# Designing an antibody against a minor tail protein gp31 domain

A valine ends the target chain, and its short loop lies in the antibody's binding site alongside several strands, other loops and a few helical residues. The target is the minor tail protein gp31 C-terminal domain-containing protein from Paracoccaceae, or possibly one domain of it. Every structure and binding outcome here is computed, not measured.

Target: MPISQTTITGSVKTPGNLDAAITGITFTLTKSDYEAGEIIAKNTVNGAVIEADGDFSVTLWPNDKGMNGDSKYKMKFTFGDGSTVDLAEIYVKHSDTPKTIEDVALETKLAGALKGYTAVVLTQAEYDALATKSPTTAYILKGV

Starting antibody Fv: VH: QVQLQESGPGLVAPSQSLSITCTVSGFSLTDYSVNWVRQPPGKGLEWLGMISSGGKTAYNSALKSRLSISKDNSKSQVFLKMNSLHTDDTARYYCARMRRFILIYWGQGTTVTVSS VL: DIVLTQSPASLSASVGETVTITCRASGNVPGLLAWYQQKQGKSPQLLVYYTASLKDGVPSRFSGSGSGTQYSLKINSLQPDDFGSYYCQHSKQYPYTFGGGTKLEIK

Folding the sequences together gives this model.
Amino acid sequence: MPISQTTITGSVKTPGNLDAAITGITFTLTKSDYEAGEIIAKNTVNGAVIEADGDFSVTLWPNDKGMNGDSKYKMKFTFGDGSTVDLAEIYVKHSDTPKTIEDVALETKLAGALKGYTAVVLTQAEYDALATKSPTTAYILKGV
Amino acid sequence: QVQLQESGPGLVAPSQSLSITCTVSGFSLTDYSVNWVRQPPGKGLEWLGMISSGGKTAYNSALKSRLSISKDNSKSQVFLKMNSLHTDDTARYYCARMRRFILIYWGQGTTVTVSS
Amino acid sequence: DIVLTQSPASLSASVGETVTITCRASGNVPGLLAWYQQKQGKSPQLLVYYTASLKDGVPSRFSGSGSGTQYSLKINSLQPDDFGSYYCQHSKQYPYTFGGGTKLEIK
């Protein structure tokens, strides 16, 4: 049986006072689980494909398809200067169609699982209007 | 409000070069990528290439040797250049803004005819 | 490059009918597929993105579905305004190719 997949898309901006672009976005599975007898291993690292303008996509095994159903993903941003921002763990529910990272984060937060460093979800216009941009914040752009 | 408008030469002779300007308003070229798409008369859409907010480009594989995309962020303009024109390059040329892998805002397009 | 093959290339239908247009990809495009409508003499307009998400303002009689290499656009209860050309596009990797198009004509 094929292992289930869910695609997540998003757009991320580097804070304006950091002279570094996003060079990596990774999702690391927090616990081993099983789907239809196949193991999905703890600490498996899934790298996103990063496109122009900080647009990214990643295909992940959905946590709710596990027999135990108690795994999550740790999300990490890496910037060109080698610095990283660790985000809270996210829980990925299965979808046959791509989900946005802000919707996944909202679903995780409503389930009480979102903890960690600051991530701010905003429109491009709201981002541009910020008087200062925090070097410790991941800015997730919603909308197209 | 977001707008894109193409401006081109209309009629160009074969073997010459095509230059089209996409003028944008309502957004900054430092925040969004712009894609180029063409459509020959009575035919389908063909993706030509793109320029990212940071100035990186990608091109249609079959046309790459003849295409160049550039921009001037301060003038809010994106430029498409195509060399060594053939009559098959006759088309309506569009620019469009991309975010999150989708093209929502399109220009009206400009028709370019390649003929002797 | 990923090639998108649309079928049918043209289709005649009456108002009130239901039609389905298909888009087959030569490689996996994991849901990163959009549908555009183009009316005669006008620019393309986005209808569906990410396989099944409707752009705001698109009537619910439009629906997208599919996965992997097989995708469909369904139009229920055709209206006069639905006649025109339809294109799929993938955004898995450059180049972001379009399908060959489907012309939907009034019968």

Antibody residues are marked HC (heavy chain) or LC (light chain) and numbered sequentially along each chain; unmarked residues are the target's. Each variant is built on, and compared with, the current lead, initially the starting antibody.

## Variant 1

What happens with alanine in place of HC Arg100, glycine in place of LC Pro30 and tyrosine in place of LC Lys92?

Prediction: The variant is predicted to bind far worse, and no reliable pose emerges. In the lead, HC Arg100 of CDR-H3 forms a salt bridge with Glu102, hydrogen-bonds to the Leu141 backbone and rests against Gly10 and Val144. LC Pro30 bonds to Thr7 through its backbone, while LC Lys92 has no steady partner. Alanine lacks arginine's reach and charge, making it the likeliest culprit, though not an isolated one.

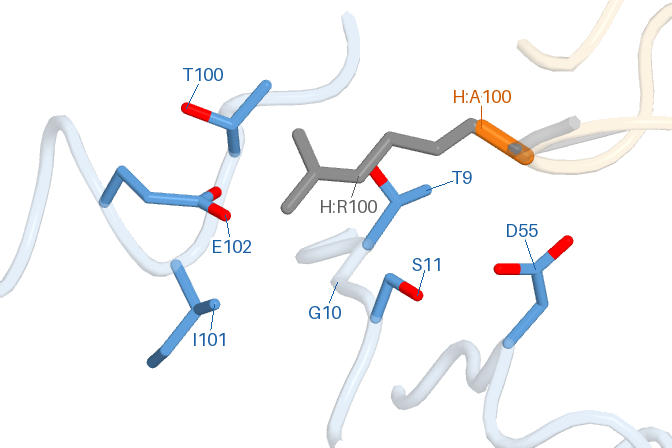
Alanine in place of HC Arg100 near Gly10, Asp55 and Glu102, with the old side chain gray, the new one orange and target residues blue. The close-ups each come from a single predicted structure, whose polar contacts are dashed; some don't hold up in repeat predictions, and the text doesn't count them.

## Variant 2

What follows from serine in place of HC Tyr32 and asparagine in place of LC Tyr50?

Prediction: Predicted affinity is much lower, again without a dependable pose. HC Tyr32 in CDR-H1 lay against Gln124, and LC Tyr50 in CDR-L2 covered Thr9 and Pro98 while hydrogen-bonding to Thr9. Small polar side chains probably cannot replace these broad rings, although either loss could dominate.

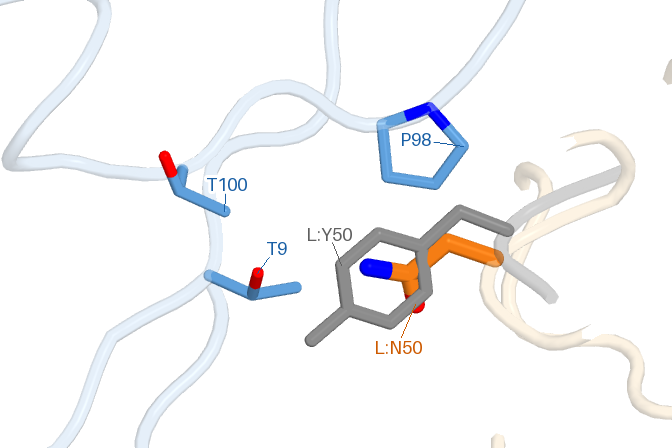
Asparagine in place of LC Tyr50, with Thr9, Pro98 and Thr100.

## Variant 3

How does CDR-L3 fare with asparagine in place of LC Gln93 and arginine in place of LC Tyr94?

Prediction: The pair is predicted to be advantageous, and this variant becomes the current lead. The tyrosine only leaned on the loop residue Glu51, whereas arginine forms a salt bridge with it. LC position 93 has no steady contact before or after. Elsewhere, HC Arg99 pairs with Asp55, HC Met50 meets Glu51 and LC Leu32 meets Thr7, so the gain may be spread across the interface.

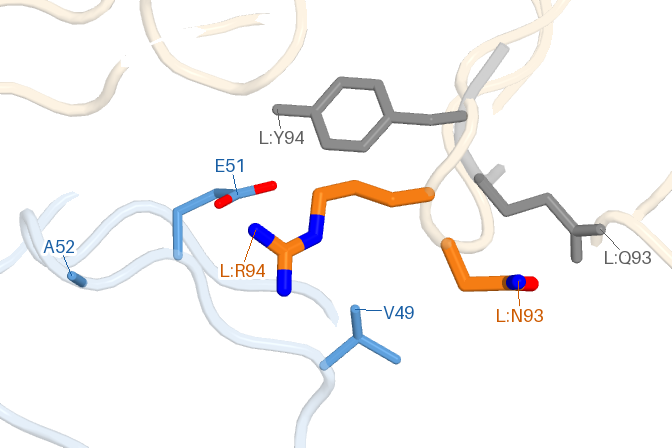
Arginine in place of LC Tyr94 and asparagine in place of LC Gln93, with Val49, Glu51 and Ala52.

## Variant 4

What is the effect of lysine in place of HC Arg100?

Prediction: This variant is a better predicted binder and takes over as the current lead. Lysine preserves the Glu102 salt bridge and the hydrogen bonds to Asp55 and Leu141. It trades packing on Thr100 for Ser11 and adds a hydrogen bond to the Gly143 backbone. Its compact charged tip may fit the backbone carbonyls near the chain's end better than arginine's flat group does.

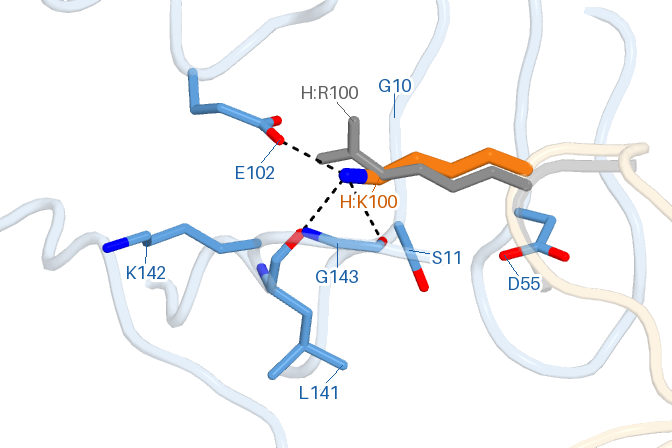
Lysine in place of HC Arg100, with Asp55, Glu102, Leu141 and Gly143.

## Variant 5

Next door in CDR-H3, what does proline in place of HC Arg99 do?

Prediction: The mutation is predicted to be harmful. Although close to the like-charged Lys13, arginine hydrogen-bonded to Ser11 and Gln124 and lay against Val144. Proline merely grazes Asp55. CDR-H1 rearranges its contacts, but apparently cannot make up for a long side chain that linked a strand, a helix and the chain's end.

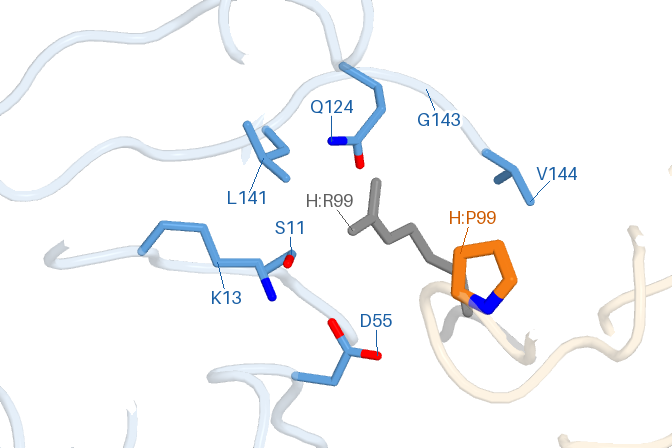
Proline in place of HC Arg99, with Ser11, Asp55, Gln124 and Val144.

## Variant 6

What comes of leucine in place of HC Asp31 in CDR-H1?

Prediction: Predicted affinity is lower. Aspartate packed against and hydrogen-bonded to the helical Gln124, despite the nearby negative charge of Asp128. Leucine makes only a backbone hydrogen bond to Lys13, and HC Arg99 loses its bond to Ser11. These losses seem to outweigh any relief of repulsion.

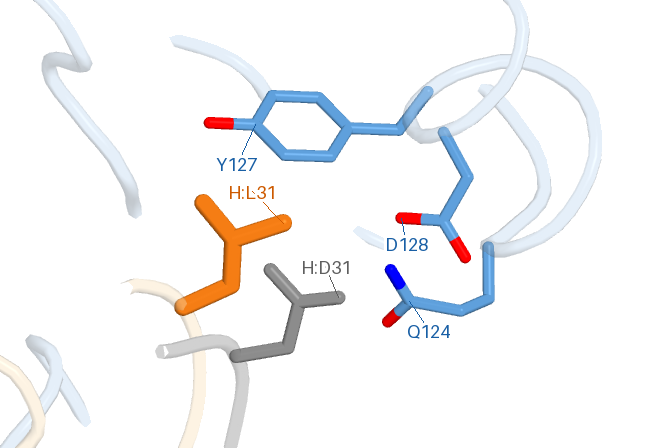
Leucine in place of HC Asp31, with Gln124, Tyr127 and Asp128.

## Variant 7

What is the result of asparagine in place of HC Ser52, glycine in place of LC Pro30 and leucine in place of LC Arg94?

Prediction: The variant is predicted to bind better, and all three mutations pass into the current lead. In CDR-H2, serine rested on Asp53, while the longer asparagine hydrogen-bonds to the Glu51 backbone. HC Ser33 and HC Ser53 gain backbone bonds to Asp53, and HC Met50 shifts onto Ile50. LC Gly30 keeps the backbone bond to Thr7. LC Leu94 has no steady contact, so its predecessor's salt bridge appears dispensable here. A better fit around the Glu51–Asp53 loop is plausible, but no single mutation can take the credit.

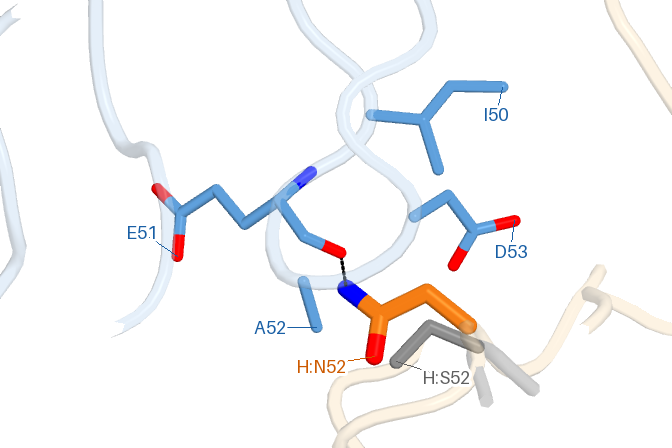
Asparagine in place of HC Ser52, with Ile50, Glu51, Ala52 and Asp53.

## Variant 8

How does the antibody respond to lysine in place of both HC Asp31 and HC Arg99, with arginine in place of LC Tyr50?

Prediction: It is a poorer predicted binder. HC Lys31 finds no steady partner. HC Lys99 retains arginine's links to Ser11 and Asp55 but loses Gln124 and Val144. LC Arg50 still covers Thr9 and Pro98, without the hydrogen bond. HC Tyr32 also leaves Gln124, so a loosened hold on that helix may contribute.

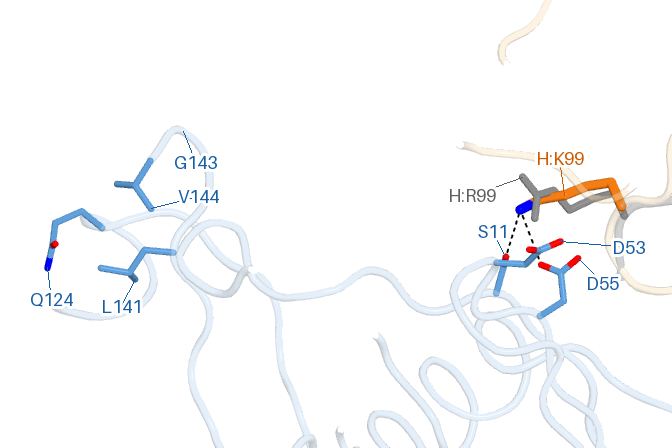
Lysine in place of HC Arg99, with Ser11, Asp55, Gln124 and Val144.

## Variant 9

What happens with leucine in place of HC Lys100, lysine in place of LC Asn28 and leucine in place of LC Gly31?

Prediction: The combination is predicted to be severely damaging, leaving no trustworthy pose. Leucine cannot reproduce the lysine's salt bridge with Glu102 or its bonds to Leu141 and Gly143. In CDR-L1, LC Asn28 had bonded to Gln5, and LC Gly31 had brushed Pro98, where added bulk might crowd. As in variant 1, losing the charge at HC position 100 is suspect but unproven.

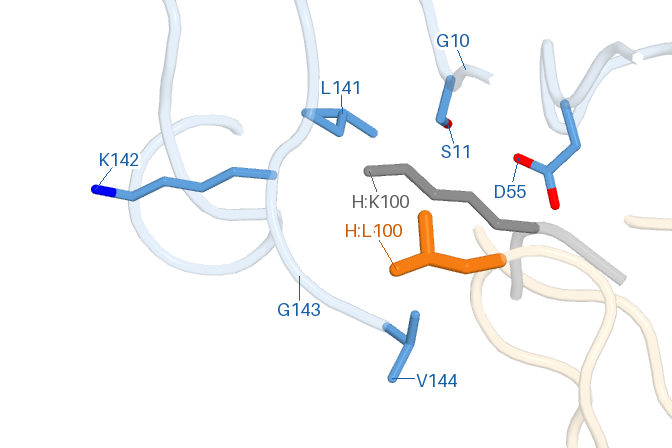
Leucine in place of HC Lys100, overlaid on the earlier design's pose, with Asp55, Leu141 and Gly143.

## Variant 10

What does tyrosine in place of LC Leu32 do in CDR-L1?

Prediction: This single mutation is predicted to be very harmful. Leucine nestled against Thr7 and Pro98. Tyrosine instead packs against and hydrogen-bonds to Ser57, while the bonds from LC Asn28 to Gln5 and LC Lys92 to Thr59 disappear. The ring is probably too large for leucine's niche and unsettles its neighbors.

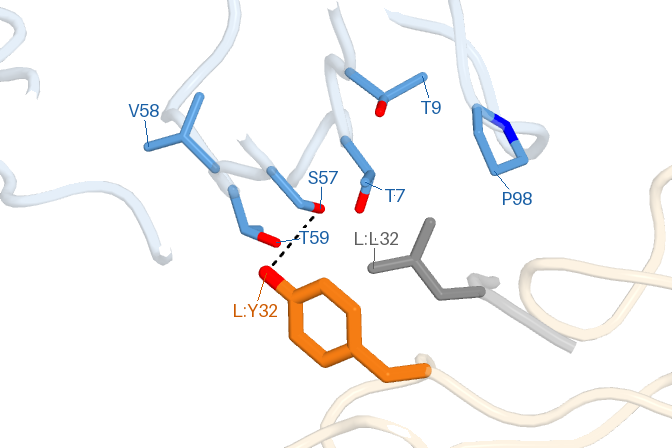
Tyrosine in place of LC Leu32, with Thr7, Ser57, Thr59 and Pro98.

## Variant 11

What follows from lysine in place of HC Arg99 and alanine in place of LC Thr51?

Prediction: The variant is predicted to bind worse. Lysine keeps Ser11, Asp55 and Val144 but again misses Gln124, perhaps because it lacks arginine's wide array of hydrogen-bond donors. In CDR-L2, alanine scarcely reaches Thr97, against which threonine packed. Either change could be responsible.

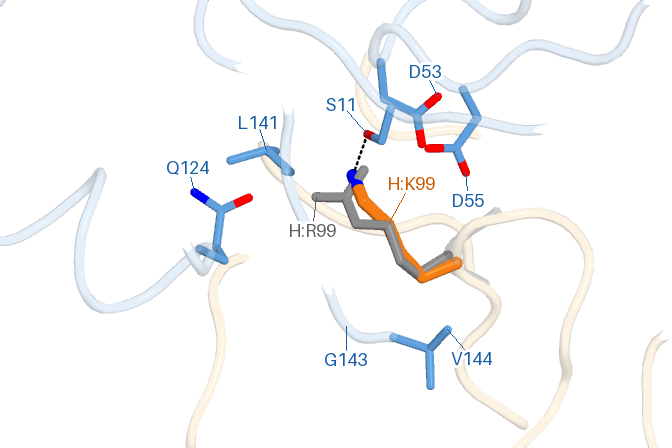
Lysine in place of HC Arg99, with Ser11, Asp55, Gln124 and Val144.

## Variant 12

What is the effect of tyrosine in place of LC Lys92 in CDR-L3?

Prediction: The mutation is predicted to be tolerated, with little change, and the current lead stays. Lysine's hydrogen bond to Thr59 gives way to glancing contact with Ser57 and Thr59, suggesting that the bond matters little. Since LC Gly30 is already in the lead, suspicion for variant 1 falls more firmly on HC Ala100.

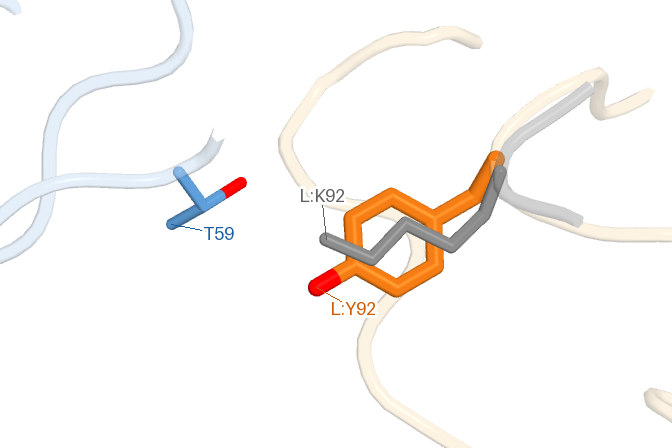
Tyrosine in place of LC Lys92, with Thr59.

## Variant 13

What comes of lysine in place of HC Asp31 and valine in place of HC Phe101?

Prediction: Predicted affinity is far lower. Lysine keeps contact with Gln124 and turns the repulsion with Asp128 into a salt bridge. In CDR-H3, however, phenylalanine spanned Ile50, Asp55, Phe56 and Ser57, and valine reaches only Ile50. HC Tyr32 and HC Asn52 also lose their partners. The missing ring is a likely cause, though the lysine may share the blame.

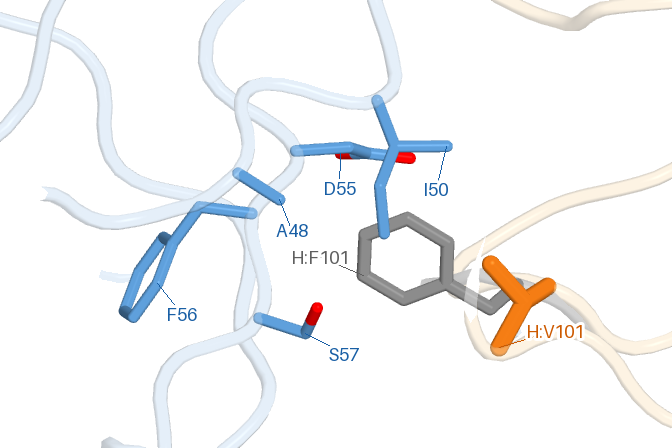
Valine in place of HC Phe101, with Ile50, Asp55, Phe56 and Ser57.

## Variant 14

How does CDR-H2 respond to glutamate in place of HC Ala58?

Prediction: The mutation is predicted to be harmless, bringing no clear gain, and is not carried forward. Neither side chain steadily touches the target, which probably explains why the added charge matters so little.

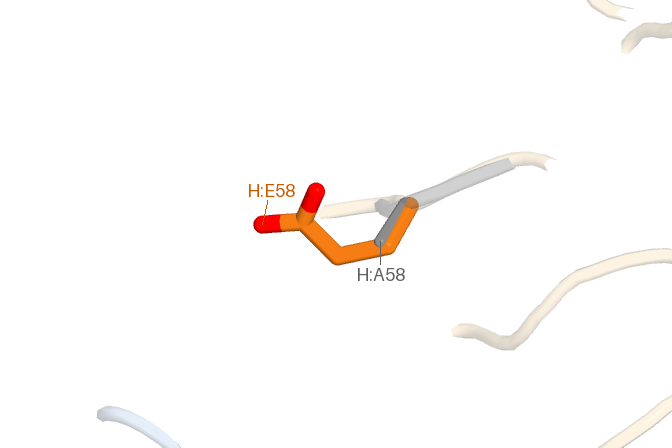
Glutamate in place of HC Ala58, with no target residue close enough to draw.

## Variant 15

What is the result of lysine in place of HC Asp31, asparagine in place of HC Arg99 and serine in place of LC Tyr50?

Prediction: This is a much poorer predicted binder. HC Lys31 pairs with Asp128 but leaves Gln124. HC Asn99 only skims Asp55, forfeiting arginine's salt bridge and hydrogen bonds, while LC Ser50 keeps Pro98 but loses Thr9. HC Arg97 also lets go of Val144. One new charge pair seems unable to offset so many losses.

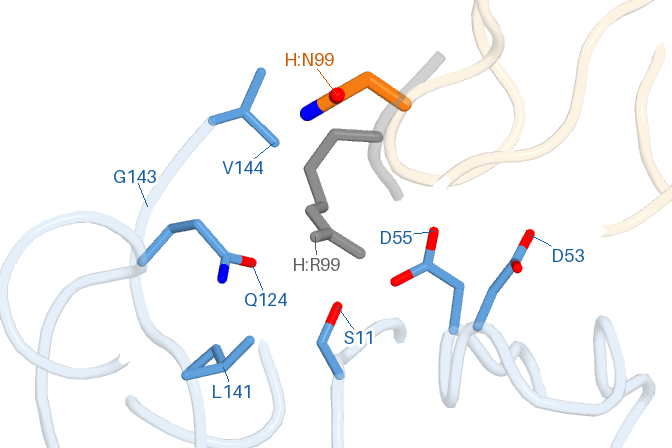
Asparagine in place of HC Arg99, with Ser11, Asp55, Gln124 and Val144.

## Variant 16

What happens with proline in place of HC Asp31, glutamate in place of HC Ser33 and leucine in place of HC Arg97?

Prediction: The variant is predicted to bind much worse. Proline leaves Gln124 and just brushes Asp53. Glutamate loses serine's hydrogen bonds to Asp53, plausibly because it is larger and like-charged, and only grazes Ile50. Leucine in CDR-H3 cannot supply arginine's bond to the Val144 backbone. Their individual costs cannot be separated.

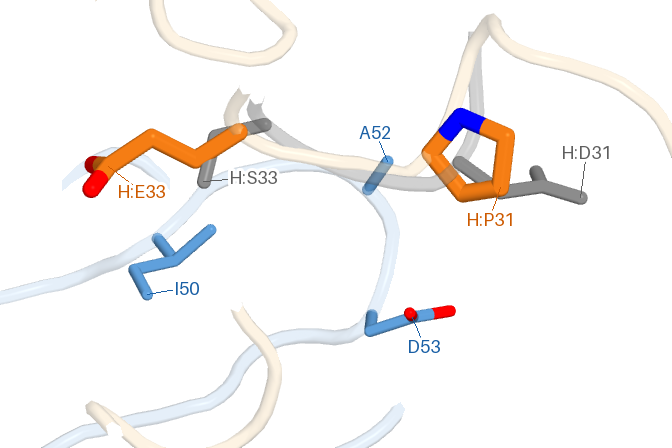
Proline in place of HC Asp31 and glutamate in place of HC Ser33, with the old binder overlaid on the new pose beside Ile50, Ala52 and Asp53.

## The resulting design

Variant 7 is the best overall. It is predicted to bind far better than the starting antibody, with moderate confidence in the modelled interface. It differs from the start at HC Asn52, HC Lys100, LC Gly30, LC Asn93 and LC Leu94.

Final antibody Fv: VH: QVQLQESGPGLVAPSQSLSITCTVSGFSLTDYSVNWVRQPPGKGLEWLGMINSGGKTAYNSALKSRLSISKDNSKSQVFLKMNSLHTDDTARYYCARMRKFILIYWGQGTTVTVSS VL: DIVLTQSPASLSASVGETVTITCRASGNVGGLLAWYQQKQGKSPQLLVYYTASLKDGVPSRFSGSGSGTQYSLKINSLQPDDFGSYYCQHSKNLPYTFGGGTKLEIK

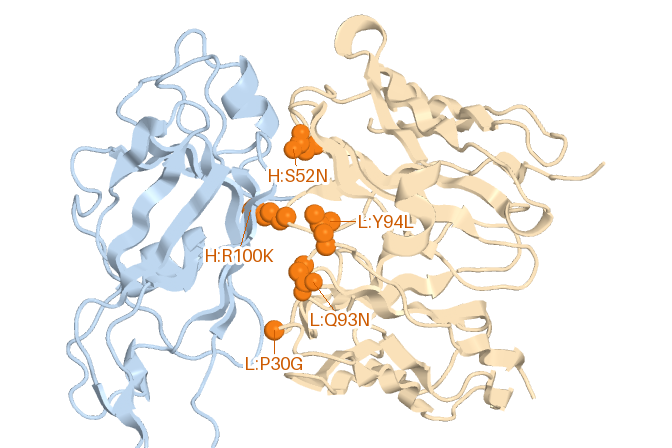
The whole final complex, with the target pale blue, the antibody pale orange and the side chains that differ from the start as orange spheres.

## What this target wants

The predictions favor an interface centered on CDR-H3. HC position 100 suits a long, positive side chain directed at Glu102 and the chain's end, with lysine preferred to arginine. HC position 99 suits arginine, which joins Ser11, Asp55, Gln124 and Val144. An aromatic ring at HC position 101 and arginine at HC position 97 also look worth keeping, although both were changed only alongside other mutations.

Around this center, the models favor polar side chains at HC positions 33, 52 and 53 to hydrogen-bond with the Glu51–Asp53 loop, and HC Asp31 and HC Tyr32 against Gln124. On the light chain, they favor a moderately sized hydrophobic residue at LC position 32 and tyrosine at LC position 50, both meeting Pro98. LC position 92 and HC position 58 appear more forgiving.

The predictions argue against uncharged residues at HC positions 99 and 100, a bulky ring at LC position 32, and probably an acid facing Asp53. They also give no support to replacing HC Asp31 merely to remove its repulsion with Asp128, since every variant that changed it is predicted to bind worse.